Mutating a minibinder against phosphoribosylglycinamide formyltransferase

The target is phosphoribosylglycinamide formyltransferase from Actinomycetes.

Target sequence: MLAEVRRICLGLPGVTERLSHGAPTWFVNGQRTFVTLWEHGHHDNEFPHLWCAAPAGAQEELILADPARFFRPPYVGHRGWIGVRLDGDVGWDEIGELCQDAYDTVSRPKKSTSRRP

Starting binder sequence: ESEEEIREELEELYKDLKINSYYPLKDAKEYFKQGFSEDEVVEKLADFLMDLLVQGKLSERLKRAKRKLIEKFVRNLIRKYLN

Folding the sequences together gives this model.
């Protein structure tokens, strides 16, 4: 799963990878985290999963539509990020779309949690 | 940047930290189980929180101010709830 997430994220312009808190983490232009991979779990979420930035309203919609796969992640859930389970039947095209949306979300200026230059 | 801009940025960061106090405590407990000292745990959690909560292109002055706020917050949480 690391190889697949890495391929997806590094295929996007200006993305870099490094460990943060022991988890592979992807940054846009070295400035904004948009995806974190917890291959061996984190806290009470002991399954492999992602944290992905998400556009306004998406967290609530995804969780409502499929609470077996989507959840509110720790640390960043209050900012609208989405937790995505990677155990079971993973659609890597869907993961690619989620990572693209995360990339677009943090690249977009001026949302409720964004910082001014 | 102005001192007022720095103060505003620190106030926003503090709000994020207050909302998230439960999770740093859980991570701190895990680090203590691994044998890390209080100073090491504060440093590790500050590194993580900087990556998660301190986004965008920032001056070195502002980055240092935000890191100091995070370190103080984490140390106070540890001392209040774990020791």
């Amino acid at each position: 799963m690391l190889a697949e997430v890495r391929r997806i994220c590094l295929g996007l312009p200006g993305v870099t990878e490094r460990l943060s808190h022991g988890a592979p983490t992807w940054f846009v232009n070295g400035q904004r985290t948009f995806v974190t991979l917890w291959e061996h779990g984190h806290h009470d979420n002991e399954f492999p999963h992602l944290w992905c930035a998400a556009p306004a309203g998406a967290q609530e919609e995804l969780i409502l539509a499929d609470p077996a796969r989507f959840f509110r992640p720790p640390y960043v859930g209050h900012r609208g990020w989405i937790g995505v389970r990677l155990d079971g039947d993973v659609g890597w095209d869907e993961i690619g779309e989620l990572c693209q949306d995360a990339y677009d979300t943090v690249s977009r200026p001026k949302k409720s949690t964004s910082r001014r230059p | 940047e102005s001192e007022e801009e720095i103060r505003e940025e620190l106030e926003e960061l503090y709000k994020d930290l207050k909302i998230n106090s439960y999770y740093p405590l859980k991570d701190a407990k895990e680090y203590f189980k691994q044998g890390f000292s209080e100073d090491e745990v504060v440093e590790k959690l500050a590194d993580f929180l900087m990556d998660l909560l301190v986004q965008g292109k920032l001056s070195e002055r502002l980055k240092r101010a935000k890191r100091k706020l995070i370190e103080k917050f984490v140390r106070n949480l540890i001392r209040k709830y774990l020791n």

Every structure here is predicted, and every binding outcome is inferred from those structures rather than measured.

1. What happens with Asp27Thr, in the binder's first helix? Prediction: the variant binds worse than the start, which remains the working design. Asp27 hydrogen-bonds to the target's His21, His42, His43 and Tyr75. Threonine keeps only the bonds to His43 and Tyr75, and a new bond from binder Glu30 to His43 does not compensate. A lone hydroxyl probably cannot serve this cluster as a carboxylate does.

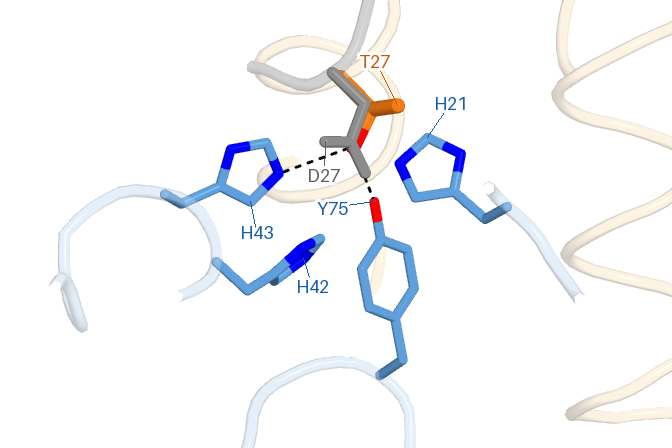
Asp27Thr, with the old side chain in gray, the new one in orange, and target His21, His42, His43 and Tyr75 in blue. The close-ups each come from a single predicted structure, whose polar contacts are dashed; the text counts only contacts that most of the models share.

2. How about Lys26Leu, next door on the same helix? Prediction: it binds better and becomes the working design. Lysine lies against target His43 and forms a salt bridge with target Asp44, while leucine keeps only the His43 contact. The salt bridge seems dispensable, perhaps because a less flexible, nonpolar side chain suits the histidine ring.

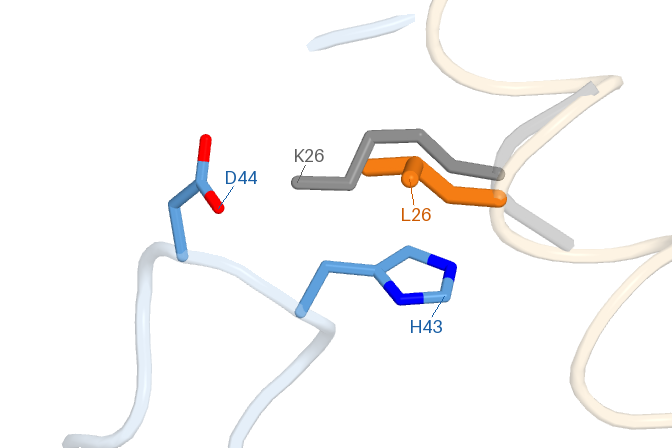
Lys26Leu beside target His43 and Asp44.

3. What does reversing a charge in the binder's third helix, Glu71Lys, do? Prediction: binding is about the same, and the mutation is not kept. Neither side chain makes a lasting contact with the target, which likely explains the indifference. Elsewhere, binder Tyr23 gains a contact with target His42, to no evident benefit.

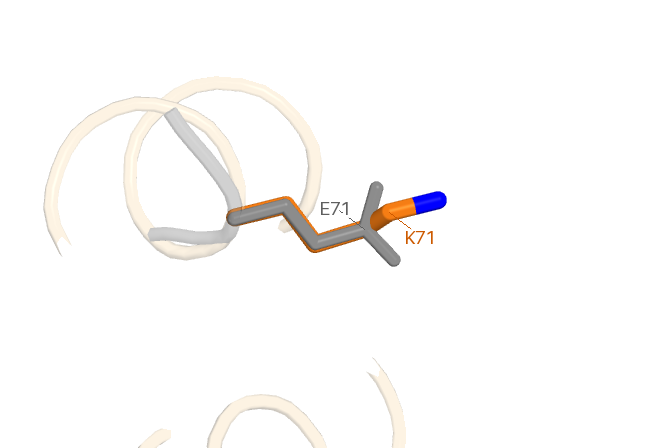
Glu71Lys, with no target residue near enough to draw.

4. How does Asp51Tyr, in the binder's second helix, fare? Prediction: it binds far worse, so Asp51 stays. The aspartate forms a salt bridge with target Arg18, hydrogen-bonds to target Ser20 and rests against target Phe27, while its backbone bonds to target Thr33. The variant cannot be placed reliably on the target, so its contacts are unknown. Lost charge and added bulk are both plausible causes.

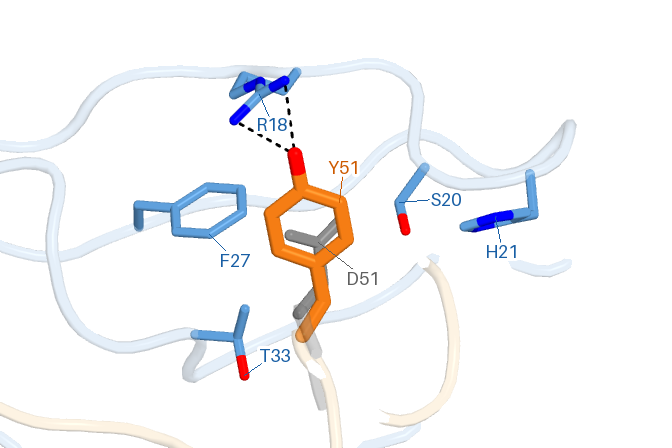
Asp51Tyr with target Arg18, Ser20, His21, Phe27 and Thr33.

5. What if a proline in the binder's first helix is replaced, as in Pro24Tyr? Prediction: binding is worse, and the variant is set aside. Proline and tyrosine both lean on target Tyr75, but binder Lys57 loses touch with target Gln31. The large ring may shift how the binder sits, though the local contacts do not explain the result.

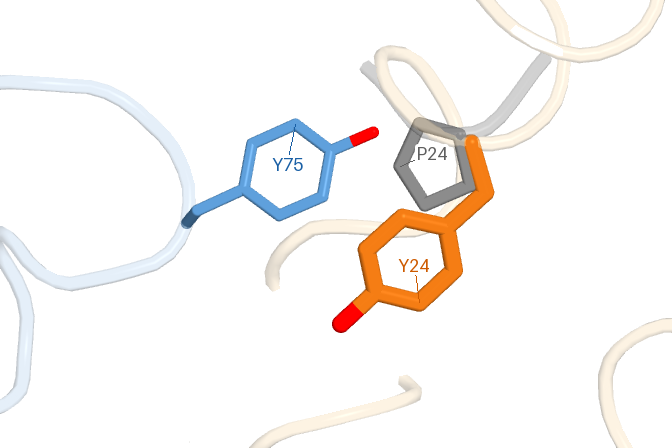
Pro24Tyr next to target Tyr75.

6. What follows from Leu53Lys, in the binder's second helix? Prediction: this variant binds far worse and is dropped. Leu53 lies along target Arg79 and hydrogen-bonds to it through the backbone. With lysine, no trustworthy arrangement of the complex emerges. One reasonable inference is that a positive charge is poorly tolerated so near the arginine.

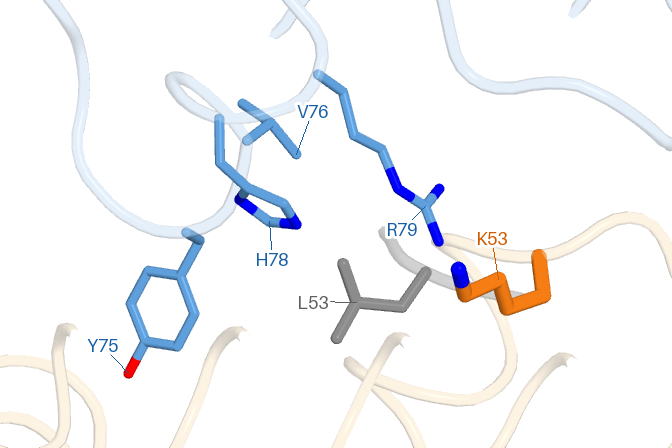
Leu53Lys laid onto the earlier design's pose, with target Tyr75, Val76, His78 and Arg79.

7. Back at the binder's proline, what does Pro24Ile give? Prediction: it binds better, and Ile24 joins Leu26 in the working design. Isoleucine keeps the contact with target Tyr75 and adds a backbone hydrogen bond to it, although binder Tyr23 loses contact with target His43. Removing proline may relax the helix, but tyrosine removed it too, so the more compact nonpolar shape of isoleucine probably matters.

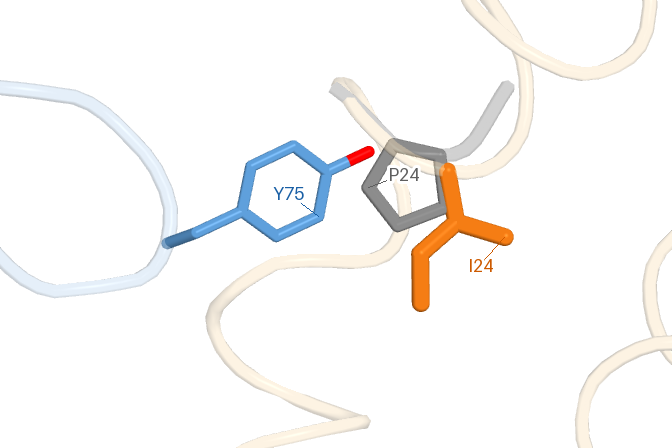
Pro24Ile next to target Tyr75.

8. How does the design respond to Lys57Asp, in the loop after the binder's second helix? Prediction: binding is essentially unchanged, and Lys57 is retained. Either side chain rests against target Gln31. That partner is neutral, which may be why the sign of the charge matters so little.

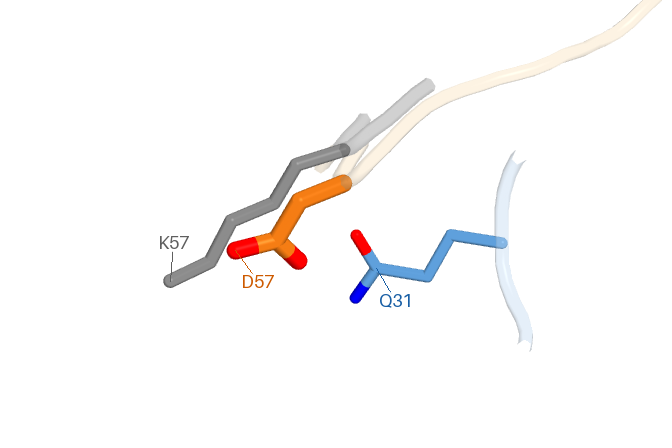
Lys57Asp beside target Gln31.

9. What comes of Asn20Phe, in the binder's first helix? Prediction: the variant binds worse, so the asparagine remains. Asn20 touches target Tyr75 and hydrogen-bonds to its backbone. Phenylalanine contacts both Tyr75 and target His78 but cannot make that bond. Farther off, the backbone of binder Leu52 gains a bond to target Arg79, and binder Gln55 switches from the backbone of target Thr33 to its side chain. The asparagine's bond appears to be worth more than the extra surface.

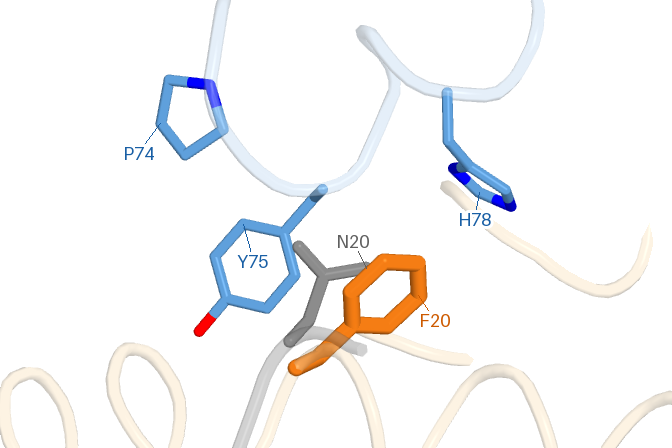
Asn20Phe with target Pro74, Tyr75 and His78.

10. What if binder position 51 keeps its shape but becomes neutral, through Asp51Asn? Prediction: it binds worse, and the working design keeps aspartate. Asparagine preserves the hydrogen bond to target Ser20, the contact with target Phe27 and the backbone bond to target Thr33. However, it fits less closely against Ser20, and the salt bridge with target Arg18 becomes an ordinary hydrogen bond. This near match in shape suggests that the charge itself counts.

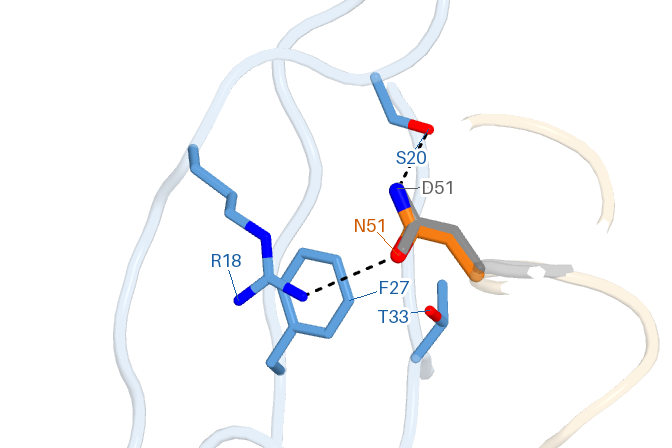
Asp51Asn with target Arg18, Ser20, Phe27 and Thr33.

11. One step along the binder's second helix, what is the effect of Leu52Tyr? Prediction: binding is far worse, and Leu52 stays. Leucine nestles among the target's Trp51, Tyr75 and Val76. Tyrosine leaves Tyr75, reaches target Ser20 and Thr33, and hydrogen-bonds to target Thr25 and Thr36, with a backbone bond to target Arg79. Meanwhile binder Phe48 loses target Trp38, and binder Leu53 no longer lies against Arg79. The larger ring seems to win its new contacts by unsettling its neighbours.

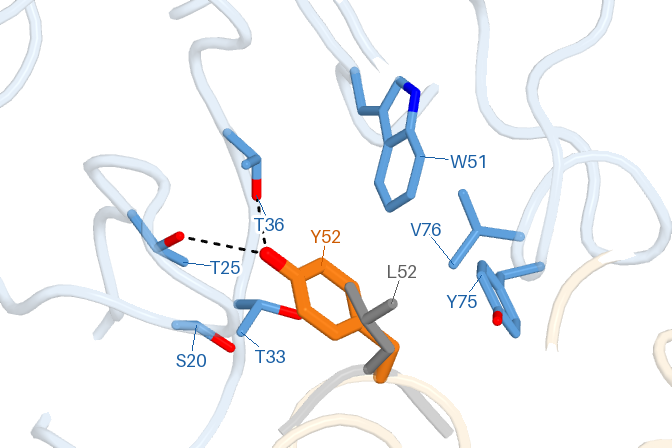
Leu52Tyr among target Ser20, Thr25, Thr33, Thr36, Trp51, Tyr75 and Val76.

12. Where does Tyr23Arg, in the binder's first helix, leave the design? Prediction: it binds worse and is not carried forward. Arginine retains the tyrosine's contacts with target Pro74 and Tyr75, including the backbone bond to Tyr75, and adds a salt bridge with target Asp44. The contacts alone do not account for the decline. An aromatic ring may fit this surface more closely, and, as at binder position 26, pairing with Asp44 brings no evident advantage.

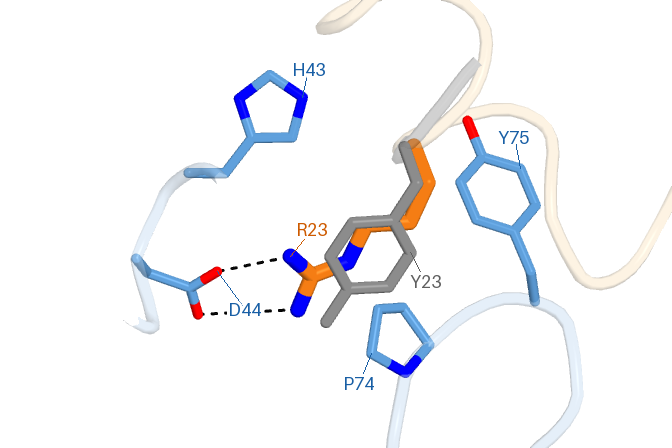
Tyr23Arg with target His43, Asp44, Pro74 and Tyr75.

13. Returning to binder position 27, what about Asp27His? Prediction: this one binds far worse, leaving Asp27 in place. Histidine still touches the target's His21 and His43 and hydrogen-bonds to His21 and Tyr75, but the bonds to target His42 and His43 disappear. Binder Ile24 also stops pressing against Tyr75, and new contacts from binder Glu30 and Gln55 do not make up the difference. Together with the threonine result, this suggests that the cluster prefers a compact, negatively charged acceptor.

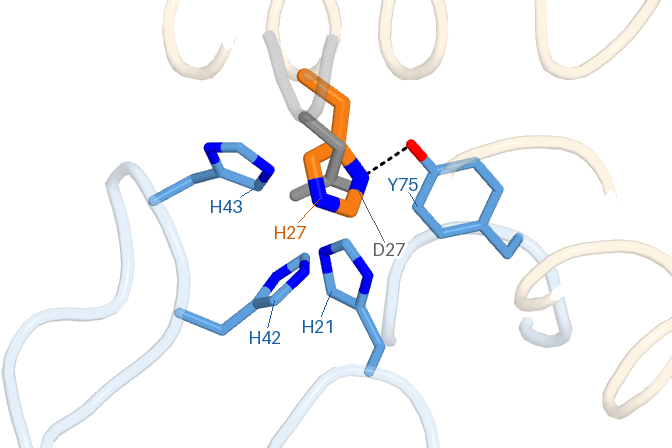
Asp27His with target His21, His42, His43 and Tyr75.

14. What does Leu53Tyr do in the binder's second helix? Prediction: the variant binds better, and Tyr53 enters the working design alongside Ile24 and Leu26. Where leucine engaged target Arg79, tyrosine settles against target Tyr75 and His78 and hydrogen-bonds to the Tyr75 backbone. Binder Asn20 gains a bond to His78, binder Asp27 closes against Tyr75, and binder Gln55 moves its bond to the side chain of target Thr33. These gains apparently outweigh the packing lost between binder Asp16 and His78, and between binder Leu52 and target Val76.

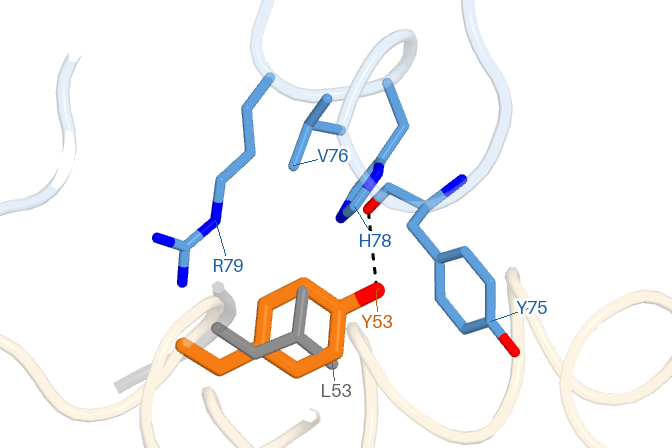
Leu53Tyr with target Tyr75, Val76, His78 and Arg79.

15. How does a different ring at that binder position, Tyr53His, compare? Prediction: it binds worse, so tyrosine is kept. Histidine gives up the contacts with target Tyr75 and His78 and only grazes target Arg79. Although binder Leu52 gains a backbone bond to Arg79, binder Asp16 loses its salt bridge there. The bonds from binder Asn20 to His78 and from binder Gly56 to target Gln31 also go. Histidine is probably too short to reach the Tyr75 backbone.

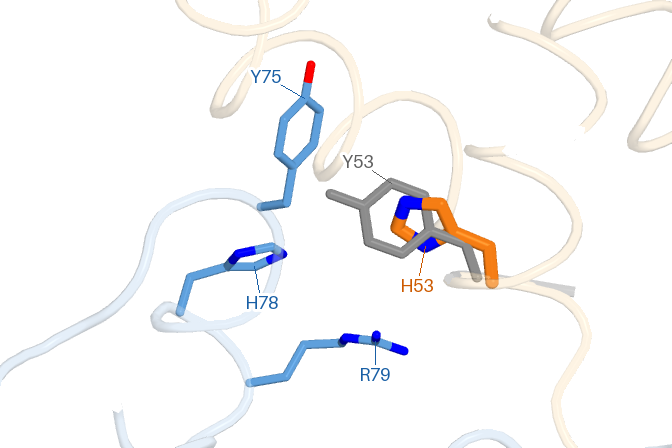
Tyr53His with target Tyr75, His78 and Arg79.

16. What is the result of Phe48Leu, earlier in the binder's second helix? Prediction: binding is worse, and Phe48 remains. Phenylalanine spans the target's His21, Trp38, Trp51 and Tyr75, whereas leucine reaches only His21 and Tyr75. Binder Asp51 also loses contact with target Phe27. Being nonpolar seems insufficient here, since reaching the tryptophans likely takes a broad ring.

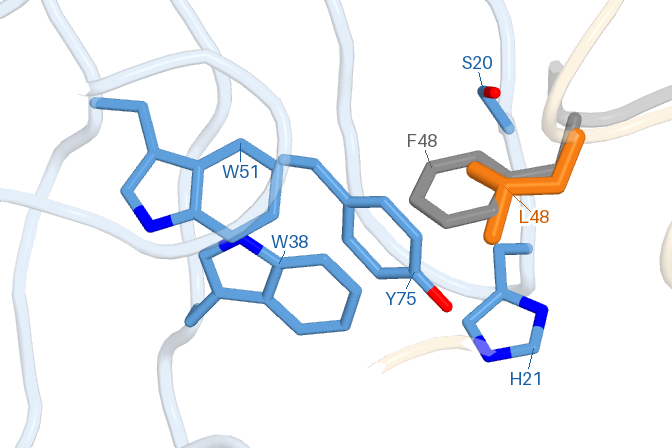
Phe48Leu among target Ser20, His21, Trp38, Trp51 and Tyr75.

17. What happens when binder position 53 takes a branched side chain, in Tyr53Ile? Prediction: the variant binds far worse, and the working design keeps Tyr53. Isoleucine engages target Arg79 much as leucine did, abandoning the tyrosine's contacts with target Tyr75 and His78. The neighbouring changes that came with tyrosine reverse too, including the bond from binder Asn20 to His78. Lost reach and the missing hydroxyl probably contribute, and branching close to the backbone may also sit poorly in this helix.

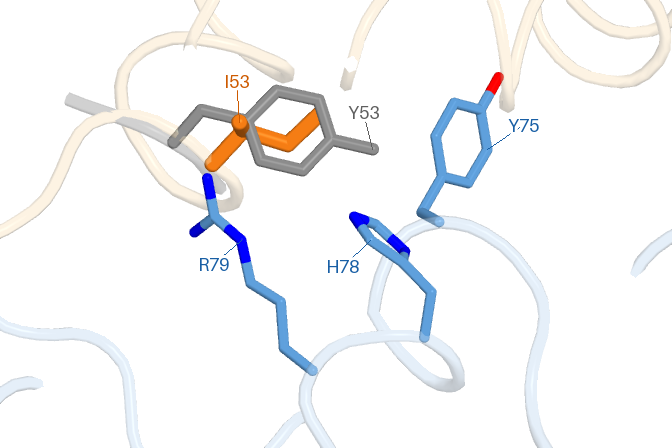
Tyr53Ile with target Tyr75, His78 and Arg79.

The best design of the series is Pro24Ile/Lys26Leu/Leu53Tyr. It is predicted to bind far better than the start, and its interface is modelled with confidence.

Final binder sequence: ESEEEIREELEELYKDLKINSYYILLDAKEYFKQGFSEDEVVEKLADFLMDLYVQGKLSERLKRAKRKLIEKFVRNLIRKYLN

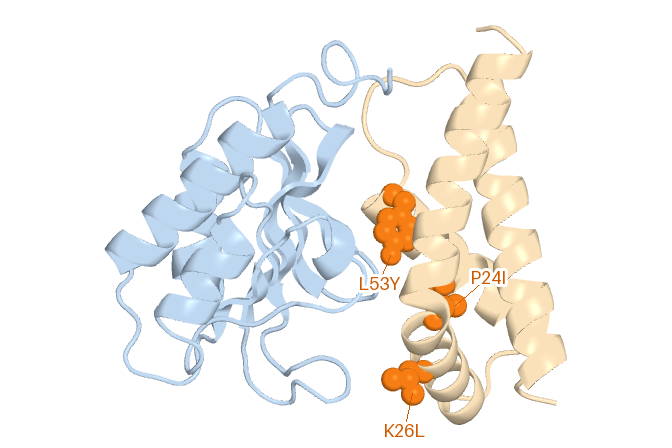
The final complex, with the target in pale blue, the binder in pale orange and the side chains of Pro24Ile/Lys26Leu/Leu53Tyr as orange spheres.

What, then, does this target want from a binder? The predictions favor surrounding target Tyr75 with well-fitted side chains while hydrogen-bonding to its backbone. On the binder's first helix, that means asparagine at 20, an aromatic ring at 23 and a compact nonpolar isoleucine at 24. On the second, it means phenylalanine at 48 to reach the target's tryptophans, leucine at 52, and tyrosine at 53 to supply both a ring and a hydroxyl.

The predictions also favor keeping binder Asp27 facing the target's histidine cluster and binder Asp51 paired with target Arg18. Charge appears less useful elsewhere. Leucine at binder position 26, against target His43, is preferred to a lysine that pairs with target Asp44, and reversing the charge at binder position 57 or 71 makes little predicted difference.

The changes to avoid in the binder, by these predictions, are replacing the aspartate at 27 or 51, putting bulky rings at 20, 24 or 52, shrinking the side chain at 48 or 53, and placing a positive charge at 23 or 53. Extra contacts alone do not promise better predicted binding, especially when they come at the expense of the fit around target Tyr75.